Redesigning the CDR2 and CDR3 contacts of a nanobody against the protease Prp

The target is the ribosomal processing cysteine protease Prp from a Tissierellia bacterium, possibly one domain of it: MIKVVFEQEDDYILAFSSKGHAGLAAEGEDIVCAAVSALLFSVVNTLDHYRAMIDLRMSDKGYLRCEIKEGHRDKEIQAILQVAKVGIDSIVQEYSQYISVVVIDRRIMSC
The starting binder is a nanobody of 125 residues, numbered here straight along the chain: QVQLVESGGGLVQAGGSLRLSCAASGRIDSDYTMGWFRQAPGKEREFVAAIRLRGNYEYYADSVKGRFTISRDNAKNTVYLQMNSLKPEDTAVYYCAAIRTKEPGPFRPDEYDYWGQGTQVTVSS

Predicted structure:
């Protein structure tokens, strides 16, 4: 199963991560892995093209984490991040048995 | 036109730590990615970790994620691999490598243009 996490502050996305690409051998999951990968790599590459200040960590087995270090509240940066969120939500609606999404509010977690 | 020199290898007990260094010289700039591969006897060279020389883009083999940390010091043109919680299966010759940055992450050895001579890491049980 693929797990995608979005982290927010005040309804602004500042990070996203994905696990479960590597080792997903079930039928159906290959299609979902491909869709998630194409979407998230496109988002990361677009953020890089716009010179966003990001921290990126990836593994060869499908782990990915992208965090915006500065300027995540810029209108253009949020639009790019919303492509990831909207796209993942759409995939979840069609393939809910293969993928889950969680949204975390960073301010609540810091208590 | 890029030269890479590894250092910091050696013998360490399981559970121990070691820090590898790779000093780069020649025509290398922020458009490069530097990384580490390893090769155990009788096995193929495998990816360990890589870092872009611009930004904060880090890549890890899943087998070392959480135990190894890659970092850089651009003033010294040097990349470091901090290896913690070492296991006997981490025993290998570790090679530094460099490539002009491509997307997504460069996990394959045949993508890299420049290589160091290697440094031995031996983890005793």
């Amino acid at each position: 199963m693929i797990k995608v996490v979005f982290e927010q502050e005040d309804d602004y996305i500042l990070a996203f991560s994905s696990k479960g690409h590597a080792g997903l051998a079930a039928e159906g999951e290959d299609i979902v892995c491909a869709a998630v990968s194409a979407l998230l790599f496109s988002v990361v590459n677009t953020l890089d093209h716009y010179r966003a200040m990001i921290d990126l960590r990836m593994s060869d087995k499908g782990y990915l984490r992208c965090e915006i270090k500065e300027g995540h509240r810029d209108k253009e940066i949020q639009a790019i991040l919303q492509v990831a969120k909207v796209g993942i939500d759409s995939i979840v609606q069609e393939y809910s048995q293969y993928i889950s999404v969680v949204v975390i509010d960073r301010r609540i977690m810091s208590c | 036109q890029v030269q890479l020199v590894e250092s910091g290898g050696g013998l360490v007990q399981a559970g121990g730590s070691l820090r590898l260094s790779c000093a780069a010289s020649g025509r290398i700039d922020s458009d490069y990615t530097m990384g580490w591969f390893r090769q155990a006897p009788g096995k193929e060279r495998e990816f360990v970790a890589a870092i872009r020389l611009r930004g904060n883009y880090e890549y890890y083999a899943d087998s070392v994620k959480g135990r190894f940390t890659i970092s850089r010091d651009n003033a010294k043109n040097t990349v470091y691999l901090q290896m913690n919680s070492l296991k006997p299966e981490d025993t290998a010759v570790y090679y530094c490598a460099a490539i002009r940055t491509k997307e997504p992450g460069p996990f394959r050895p045949d993508e890299y243009d420049y290589w160091g001579q290697g440094t031995q890491v031996t983890v005793s049980s």

Prp enzymes trim the front end of a ribosomal protein in certain bacteria. Every structure and every effect on binding described here was computed from models, not measured, and whether any of these designs really binds is unknown.

The site on the target combines three kinds of surface. Helical residues Phe41, Val44, Asn45 and Asp48 form one part. A strand running from Ile54 to Ser59, with Tyr63 on a neighboring stretch of strand, forms another. Loop residues Arg51, Asp60 and Lys61 complete it. The surface therefore offers acidic, basic and greasy features close together.

The starting nanobody meets it mainly with CDR2. Binder residues Arg52 and Arg54 both form salt bridges with target Asp48. Binder Asn56, Glu58 and Tyr60 pair backbone to backbone with the target strand, while Tyr57 and Tyr59 lay their rings against it. From CDR3, binder Glu103 touches target Asn45, Pro104 touches Phe41, and Phe107 rests on Met58, Ser59 and Asp60. At the edge, framework residues Asp62 and Lys65 reach Lys61 and Tyr63. Each mutant below was compared with the best design so far.

The first mutant carried two substitutions, N56E in CDR2 and E103Y in CDR3. It was predicted to bind much more weakly, and the starting design was kept. Asn56 had hydrogen-bonded to target Asp55 and paired with the backbone of Leu56, while Glu103 had rested on Asn45 with target Asp48 nearby. The model could not place the mutant reliably, so no replacement contacts can be read. A negative charge beside Asp55 probably hurt, but the two changes were not separated.

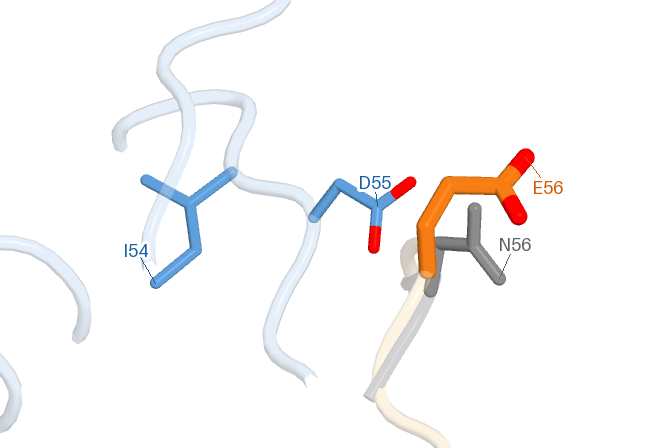
N56E in close-up, with the old side chain in gray, the new one in orange, and target residues Ile54 and Asp55 in blue. Only one of the repeated predictions is pictured each time, with dashes for its possible hydrogen bonds; some don't hold up in repeat predictions, and the text doesn't count them.

The next mutant had one substitution, Y57K, in the middle of CDR2. Computed binding went down by a large margin, so the starting design stayed in place. Tyr57 had hydrogen-bonded to target Asp48 and covered Asp48, Ile54 and Leu56. Lysine brings a positive charge toward an acidic residue, yet the modelled complex lost its definition. The likely reason is that lysine has no aromatic ring to cover Ile54 and Leu56.

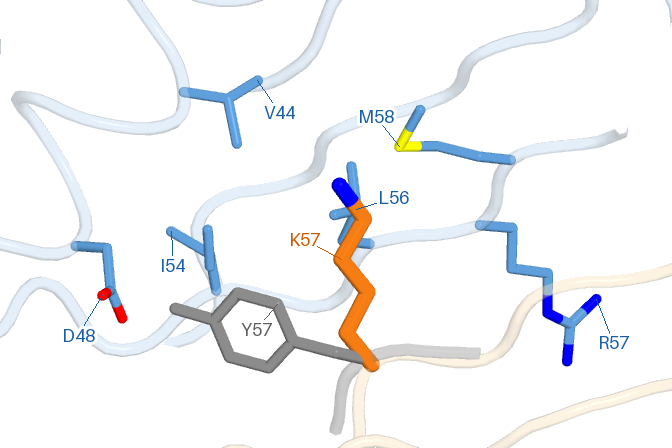
Y57K laid onto the earlier design's pose, with target residues Val44, Asp48, Ile54, Leu56, Arg57 and Met58.

R54L and Y57F were then made together, both in CDR2. The mutant ranked far worse and was set aside. Arg54 had formed a salt bridge with target Asp48, and Tyr57 had hydrogen-bonded to the same residue. Leucine has no charge and phenylalanine no hydroxyl, so both polar links to Asp48 were probably lost. No dependable arrangement emerged to show what replaced them, and the pair does not reveal which loss mattered more.

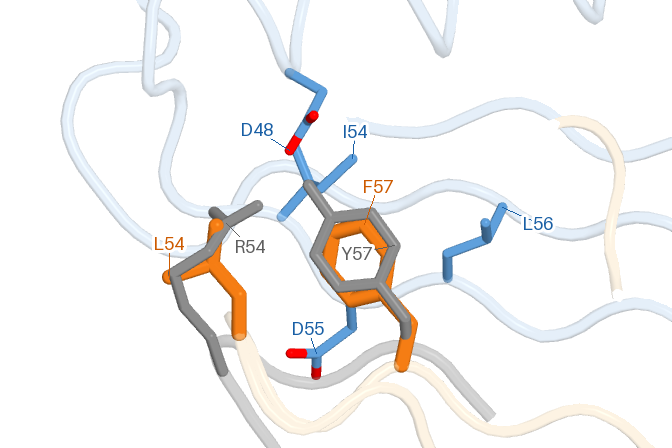
R54L and Y57F laid onto the earlier design's pose, with target residues Asp48, Ile54, Asp55 and Leu56.

Another double mutant joined R54Y in CDR2 to F107L in CDR3. The combination was predicted to diminish binding greatly, leaving the starting design as the best design so far. Arg54 had held target Asp48 by charge, and Phe107 had rested on Met58, Ser59 and Asp60. Tyrosine is neutral and leucine lacks an aromatic ring, so each change plausibly removed something useful. The mutant's position on the target was too uncertain to divide the blame.

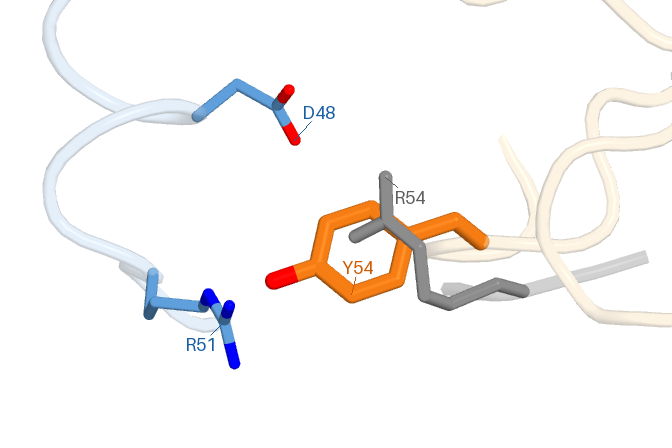
R54Y laid onto the earlier design's pose, with target residues Asp48 and Arg51.

Two CDR3 substitutions followed, E103N and F107Y. This mutant was predicted to bind far more weakly, and nothing was carried forward. Glu103 had touched target Asn45, and Phe107 had covered Met58, Ser59 and Asp60. Tyrosine keeps the ring of phenylalanine but adds a polar hydroxyl, which may suit this contact poorly. That remains tentative, because E103N was present too and the model gave no trustworthy contacts for either new side chain.

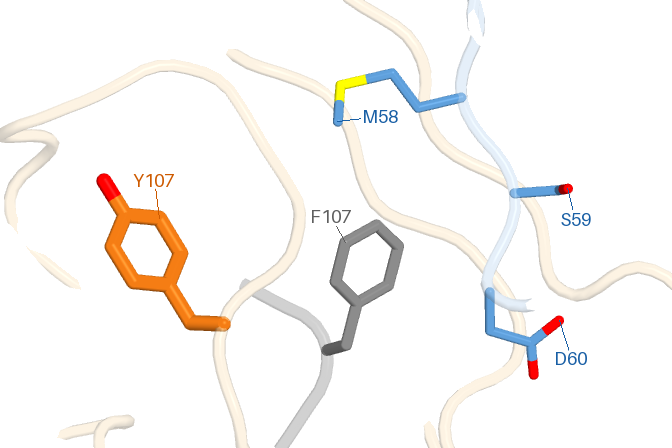
F107Y in close-up, with target residues Met58, Ser59 and Asp60.

F107H tested the same CDR3 position alone. Again the computed binding fell a long way, and the starting design was retained. The phenylalanine had rested on target Met58, Ser59 and Asp60; with histidine, the model found no placement worth trusting. Histidine is also aromatic, but its ring is smaller and more polar, so it probably makes a poorer greasy contact with Met58. With only one substitution present, this loss belongs to position 107.

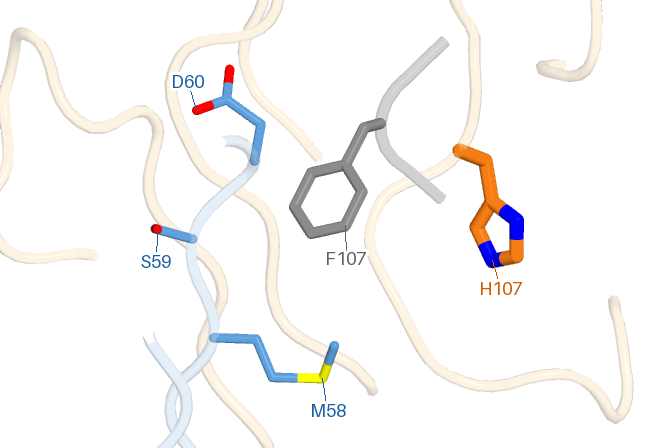
F107H laid onto the earlier design's pose, with target residues Met58, Ser59 and Asp60.

The following mutant combined Y57D in CDR2 with G105A in CDR3. It ranked far worse, and the best design so far did not change. Tyr57 had hydrogen-bonded to target Asp48 and covered Ile54 and Leu56, whereas Gly105 had only grazed Met58. Aspartate removes the ring and puts a negative charge near the acidic Asp48, a likely source of trouble. The binding mode was left unresolved, and G105A was not tested separately.

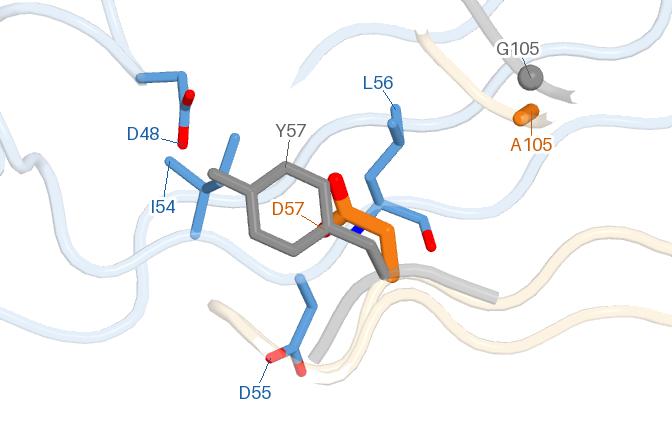
Y57D and G105A laid onto the earlier design's pose, with target residues Asp48, Ile54, Asp55 and Leu56.

Y59I changed the other CDR2 tyrosine that lies against the strand. The substitution was predicted to be harmful, though less drastically than those before it, and it was not kept. Tyr59 had covered target Leu56 and Met58. Isoleucine is greasy too, but it is smaller and has no ring, so it probably covers those residues less fully. The model did not settle on a clear position that could confirm this.

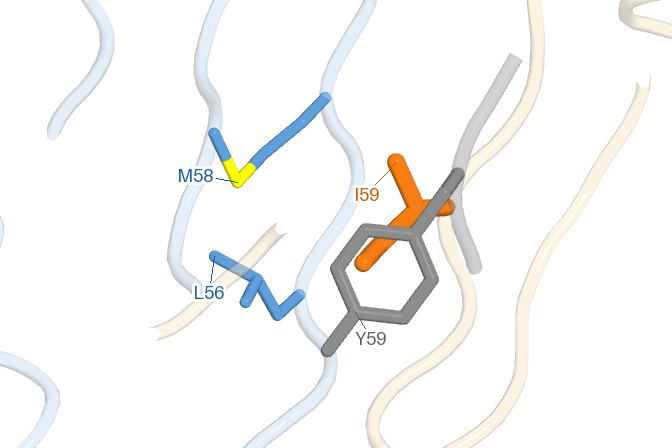
Y59I in close-up, with target residues Leu56 and Met58.

P104L altered a CDR3 residue resting on the target helix. Computed binding went up, and this mutant became the best design so far. Proline had touched target Phe41, yet the new leucine showed no lasting contact with the target. The gain therefore cannot be credited to a better grip by this side chain, and the listed contacts do not explain it.

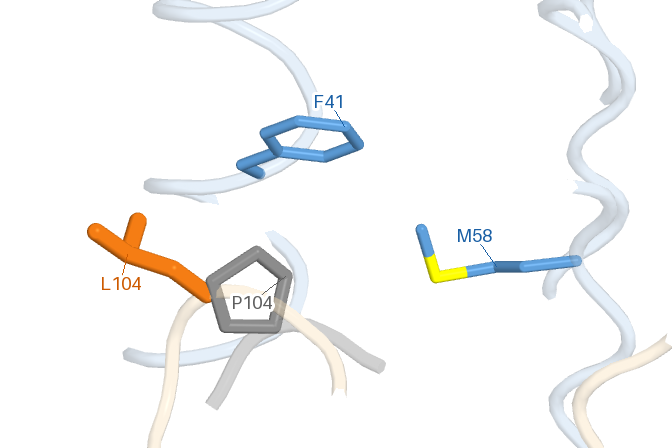
P104L in close-up, with target residues Phe41 and Met58.

With Leu104 in place, R54Y was tried again, this time alone. It was predicted to bind much more weakly, so the design with Leu104 was kept. Arg54 formed a salt bridge with target Asp48, although target Arg51, also positive, lay close by. Tyrosine cannot supply the missing charge, which probably outweighs any relief from Arg51. Its new contacts could not be read with confidence, but here the loss traces to position 54 alone.

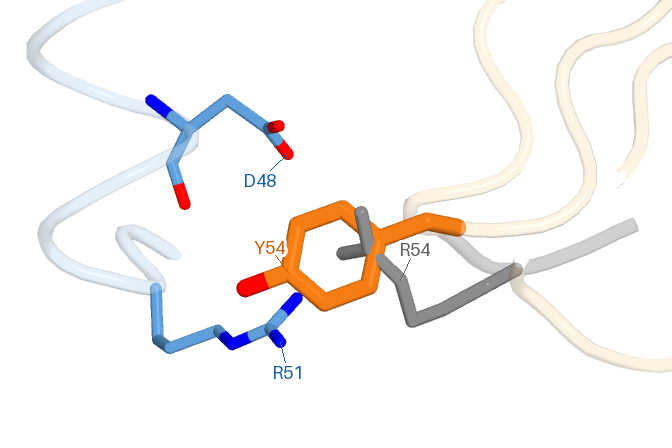
R54Y laid onto the earlier design's pose, with target residues Asp48 and Arg51.

Y57R returned to the middle of CDR2. The mutant ranked far worse and was dropped. Tyrosine had hydrogen-bonded to target Asp48 while covering Ile54 and Leu56. Arginine is long and could in principle attract Asp48, but it lacks the greasy ring, as lysine did. The prediction offered no firm placement, which fits the idea that charge alone is a poor substitute at this position.

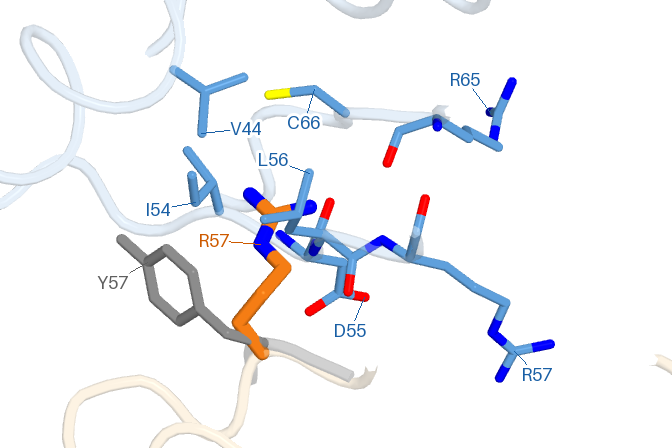
Y57R laid onto the earlier design's pose, with target residues Val44, Ile54, Asp55, Leu56, Arg57, Arg65 and Cys66.

T101Y and E103A were introduced together in CDR3. The pair was predicted to boost binding, and both substitutions were carried forward. Thr101 had made no lasting target contact, whereas Tyr101 hydrogen-bonded to target Asn45. At 103, the backbone kept its hydrogen bond to Asn45, but the glutamate side chain's hydrogen bond to His49 disappeared. A plausible reading is that the larger, polar tyrosine made up for that loss, although the two effects were not isolated.

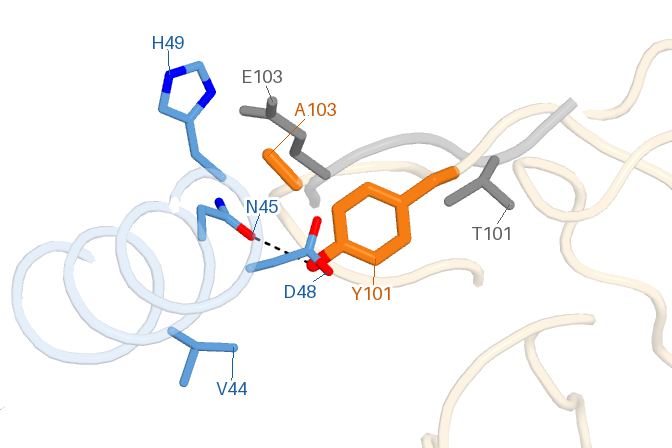
T101Y and E103A in close-up, with target residues Val44, Asn45, Asp48 and His49.

R54H and Y59M then changed two CDR2 residues at once. Binding was predicted to drop sharply, and the design with Tyr101 and Ala103 remained the best. Arg54 had paired with target Asp48, and Tyr59 had covered Leu56 and Met58. Histidine is often uncharged near neutral pH, and methionine has no ring, so both contacts were probably weakened. The model left the mutant's position in doubt, and the shares cannot be divided.

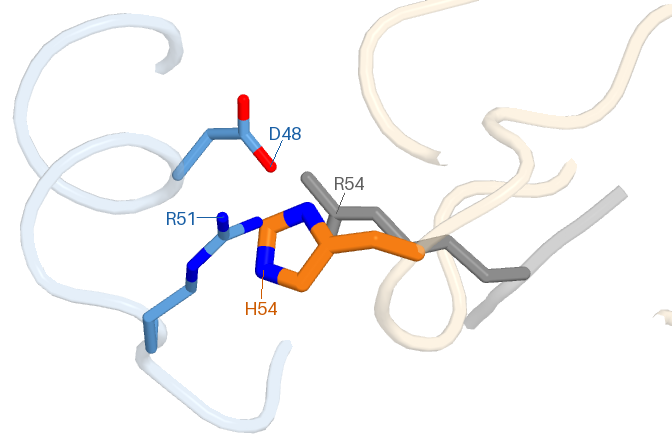
R54H in close-up, with target residues Asp48 and Arg51.

R52S tested the other arginine facing Asp48. On its own it was predicted to be very harmful and was rejected. Arg52 had formed a salt bridge with target Asp48, and serine is short and neutral, so that attraction was most likely lost. Arg54 was still present in this mutant, which suggests that one arginine did not cover for the other. No reliable new contacts appeared.

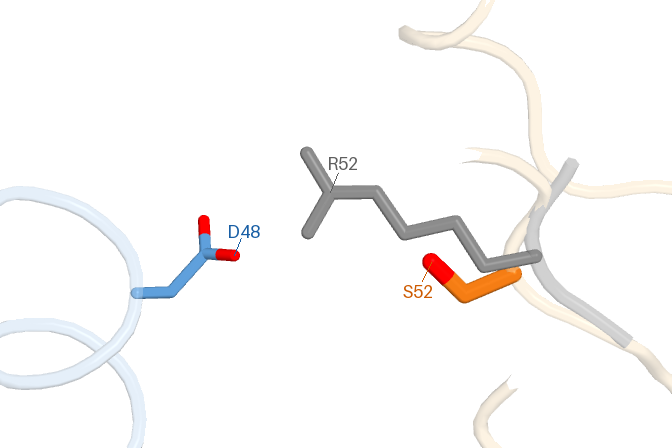
R52S laid onto the earlier design's pose, with target residue Asp48.

Y59W replaced one aromatic residue with a larger one. The mutant ranked far worse, and tyrosine was retained. Tyr59 had rested on target Leu56 and Met58. Tryptophan keeps aromatic character but is bulkier, so a poor fit in the space used by tyrosine is a reasonable inference. The model could not define where the new side chain would sit, so the clash, if there is one, was not seen directly.

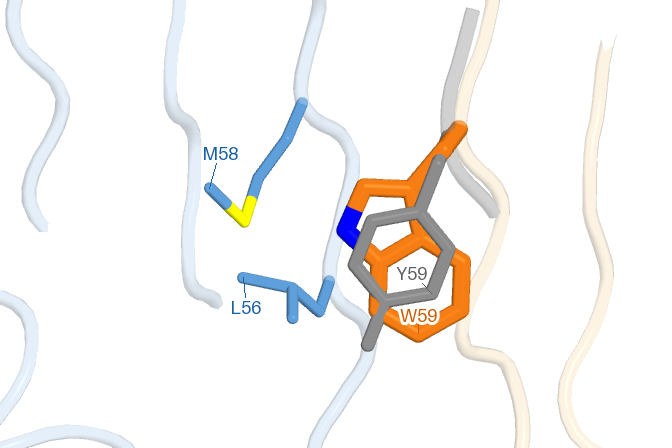
Y59W in close-up, with target residues Leu56 and Met58.

N56G removed the side chain at a CDR2 position that pairs with the strand. Computed binding went down steeply, and the best design so far was unchanged. Asn56 had hydrogen-bonded to target Asp55 and also paired with Leu56 through its backbone. Glycine has no side chain to keep the link to Asp55, a probable cause of the loss. Even the backbone pairing could not be confirmed in the poorly defined complex.

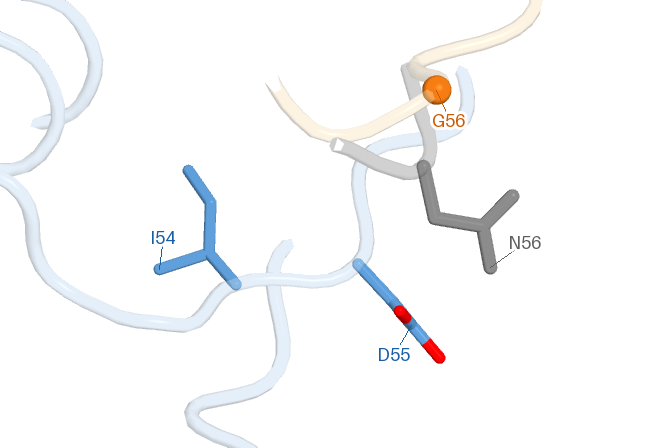
N56G laid onto the earlier design's pose, with target residues Ile54 and Asp55.

R54Q and E58D were combined next in CDR2. This mutant was predicted to bind far more weakly and went no further. Arg54 had made its salt bridge with target Asp48, while Glu58 had one with Arg57 and paired with Leu56 and Met58 through its backbone. Glutamine is polar but neutral, so the lost charge at 54 probably contributed. Aspartate keeps its charge on a shorter side chain; its own effect is unknown, since the model gave no secure contacts.

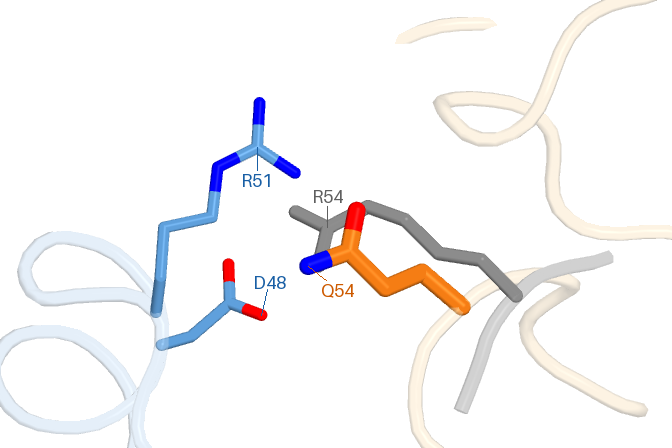
R54Q laid onto the earlier design's pose, with target residues Asp48 and Arg51.

Y101L examined the CDR3 tyrosine introduced earlier. The substitution was predicted to diminish binding greatly, and Tyr101 stayed. That tyrosine had hydrogen-bonded to target Asn45. Leucine is greasy and cannot form such a bond with its side chain, which probably accounts for some of the loss. The mutant had no well-defined placement on the target, so any compensating contact remains unknown.

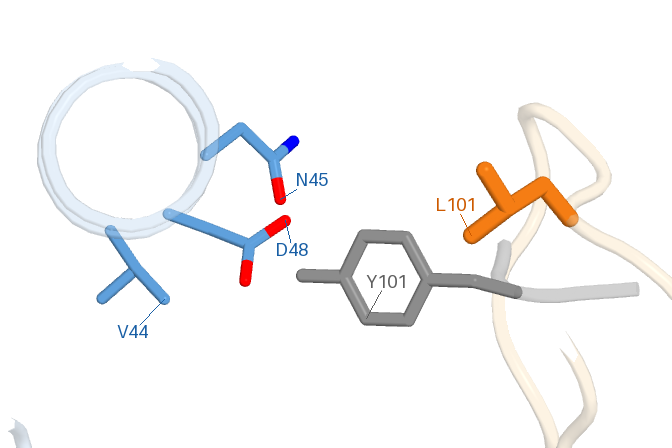
Y101L laid onto the earlier design's pose, with target residues Val44, Asn45 and Asp48.

E58I in CDR2 and L104G in CDR3 were made together. The mutant ranked better and replaced the best design so far. Ile58 kept the backbone pairing with target Leu56 and Met58 and still rested on Arg57, though the salt bridge was gone. Gly104 made only slight contact with Phe41 and Met58, where Leu104 had leaned on Phe41. Elsewhere, binder Asn56 gained hydrogen bonds to Arg57, while Tyr60 lost its contact with Arg57 and Ala103 its backbone hydrogen bond to Asn45. The new Asn56 bonds may have helped offset the losses, but the separate effects are unresolved.

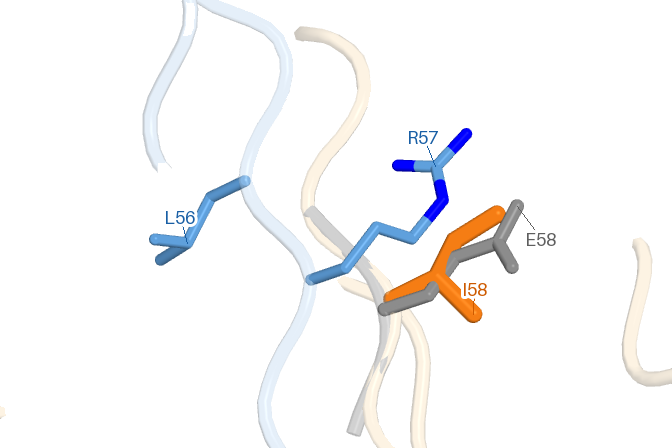
E58I in close-up, with target residues Leu56 and Arg57.

That mutant is the overall best, predicted to bind far more tightly than the starting design. It carries E58I, T101Y, E103A and P104G, and its modelled interface is well defined: QVQLVESGGGLVQAGGSLRLSCAASGRIDSDYTMGWFRQAPGKEREFVAAIRLRGNYIYYADSVKGRFTISRDNAKNTVYLQMNSLKPEDTAVYYCAAIRYKAGGPFRPDEYDYWGQGTQVTVSS

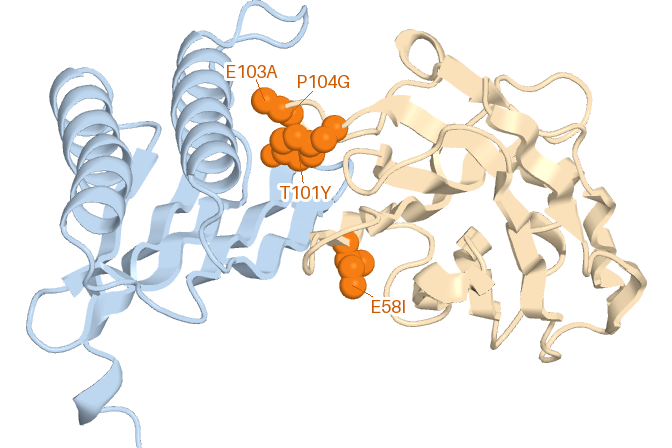
The whole final complex, with the target in pale blue, the binder in pale orange, and the side chains that differ from the start as orange spheres.

What does this target want from a binder? The predictions favor a positive charge at both binder positions 52 and 54, facing target Asp48. Serine at 52 failed alone, as did tyrosine at 54; leucine, histidine and glutamine at 54 also failed, though each came with another change. Nearby target Arg51 did not make a neutral residue preferable in any mutant tried.

At 57, the predictions favor tyrosine, which joins a polar link to Asp48 with a ring over Ile54 and Leu56. Lysine and arginine failed singly, so a positive charge should not be swapped for that ring. Aspartate and phenylalanine were tried only in pairs, so the value of the hydroxyl remains open. At 59, tyrosine again looks best for covering Leu56 and Met58: isoleucine was worse and tryptophan much worse, while methionine was tested only beside R54H.

Position 56 should keep asparagine, which reaches Asp55 and, in the final design, Arg57. Glycine failed alone, and glutamate failed in a pair. At 58, the backbone pairing with the strand appears more important than an acidic side chain, since isoleucine was accepted, though only together with L104G.

In CDR3, the predictions favor phenylalanine at 107 against Met58, Ser59 and Asp60. Histidine failed alone; leucine and tyrosine failed in pairs. Tyrosine at 101 is also favored near Asn45 and Asp48, with leucine a poor replacement. Small residues were compatible with the best design at 103 and 104, but alanine and glycine there arrived with other changes, so neither has proved its worth alone. Leucine at 104 was predicted to help by itself, without a contact to explain why.

The broad lesson the predictions favor is to preserve the two arginines, the asparagine and the aromatic contacts first, and to look for gains in the less committed parts of CDR3. They also advise against neutralizing the charges that face Asp48, stripping the rings from the strand, or assuming that a bigger or more highly charged side chain will be an improvement.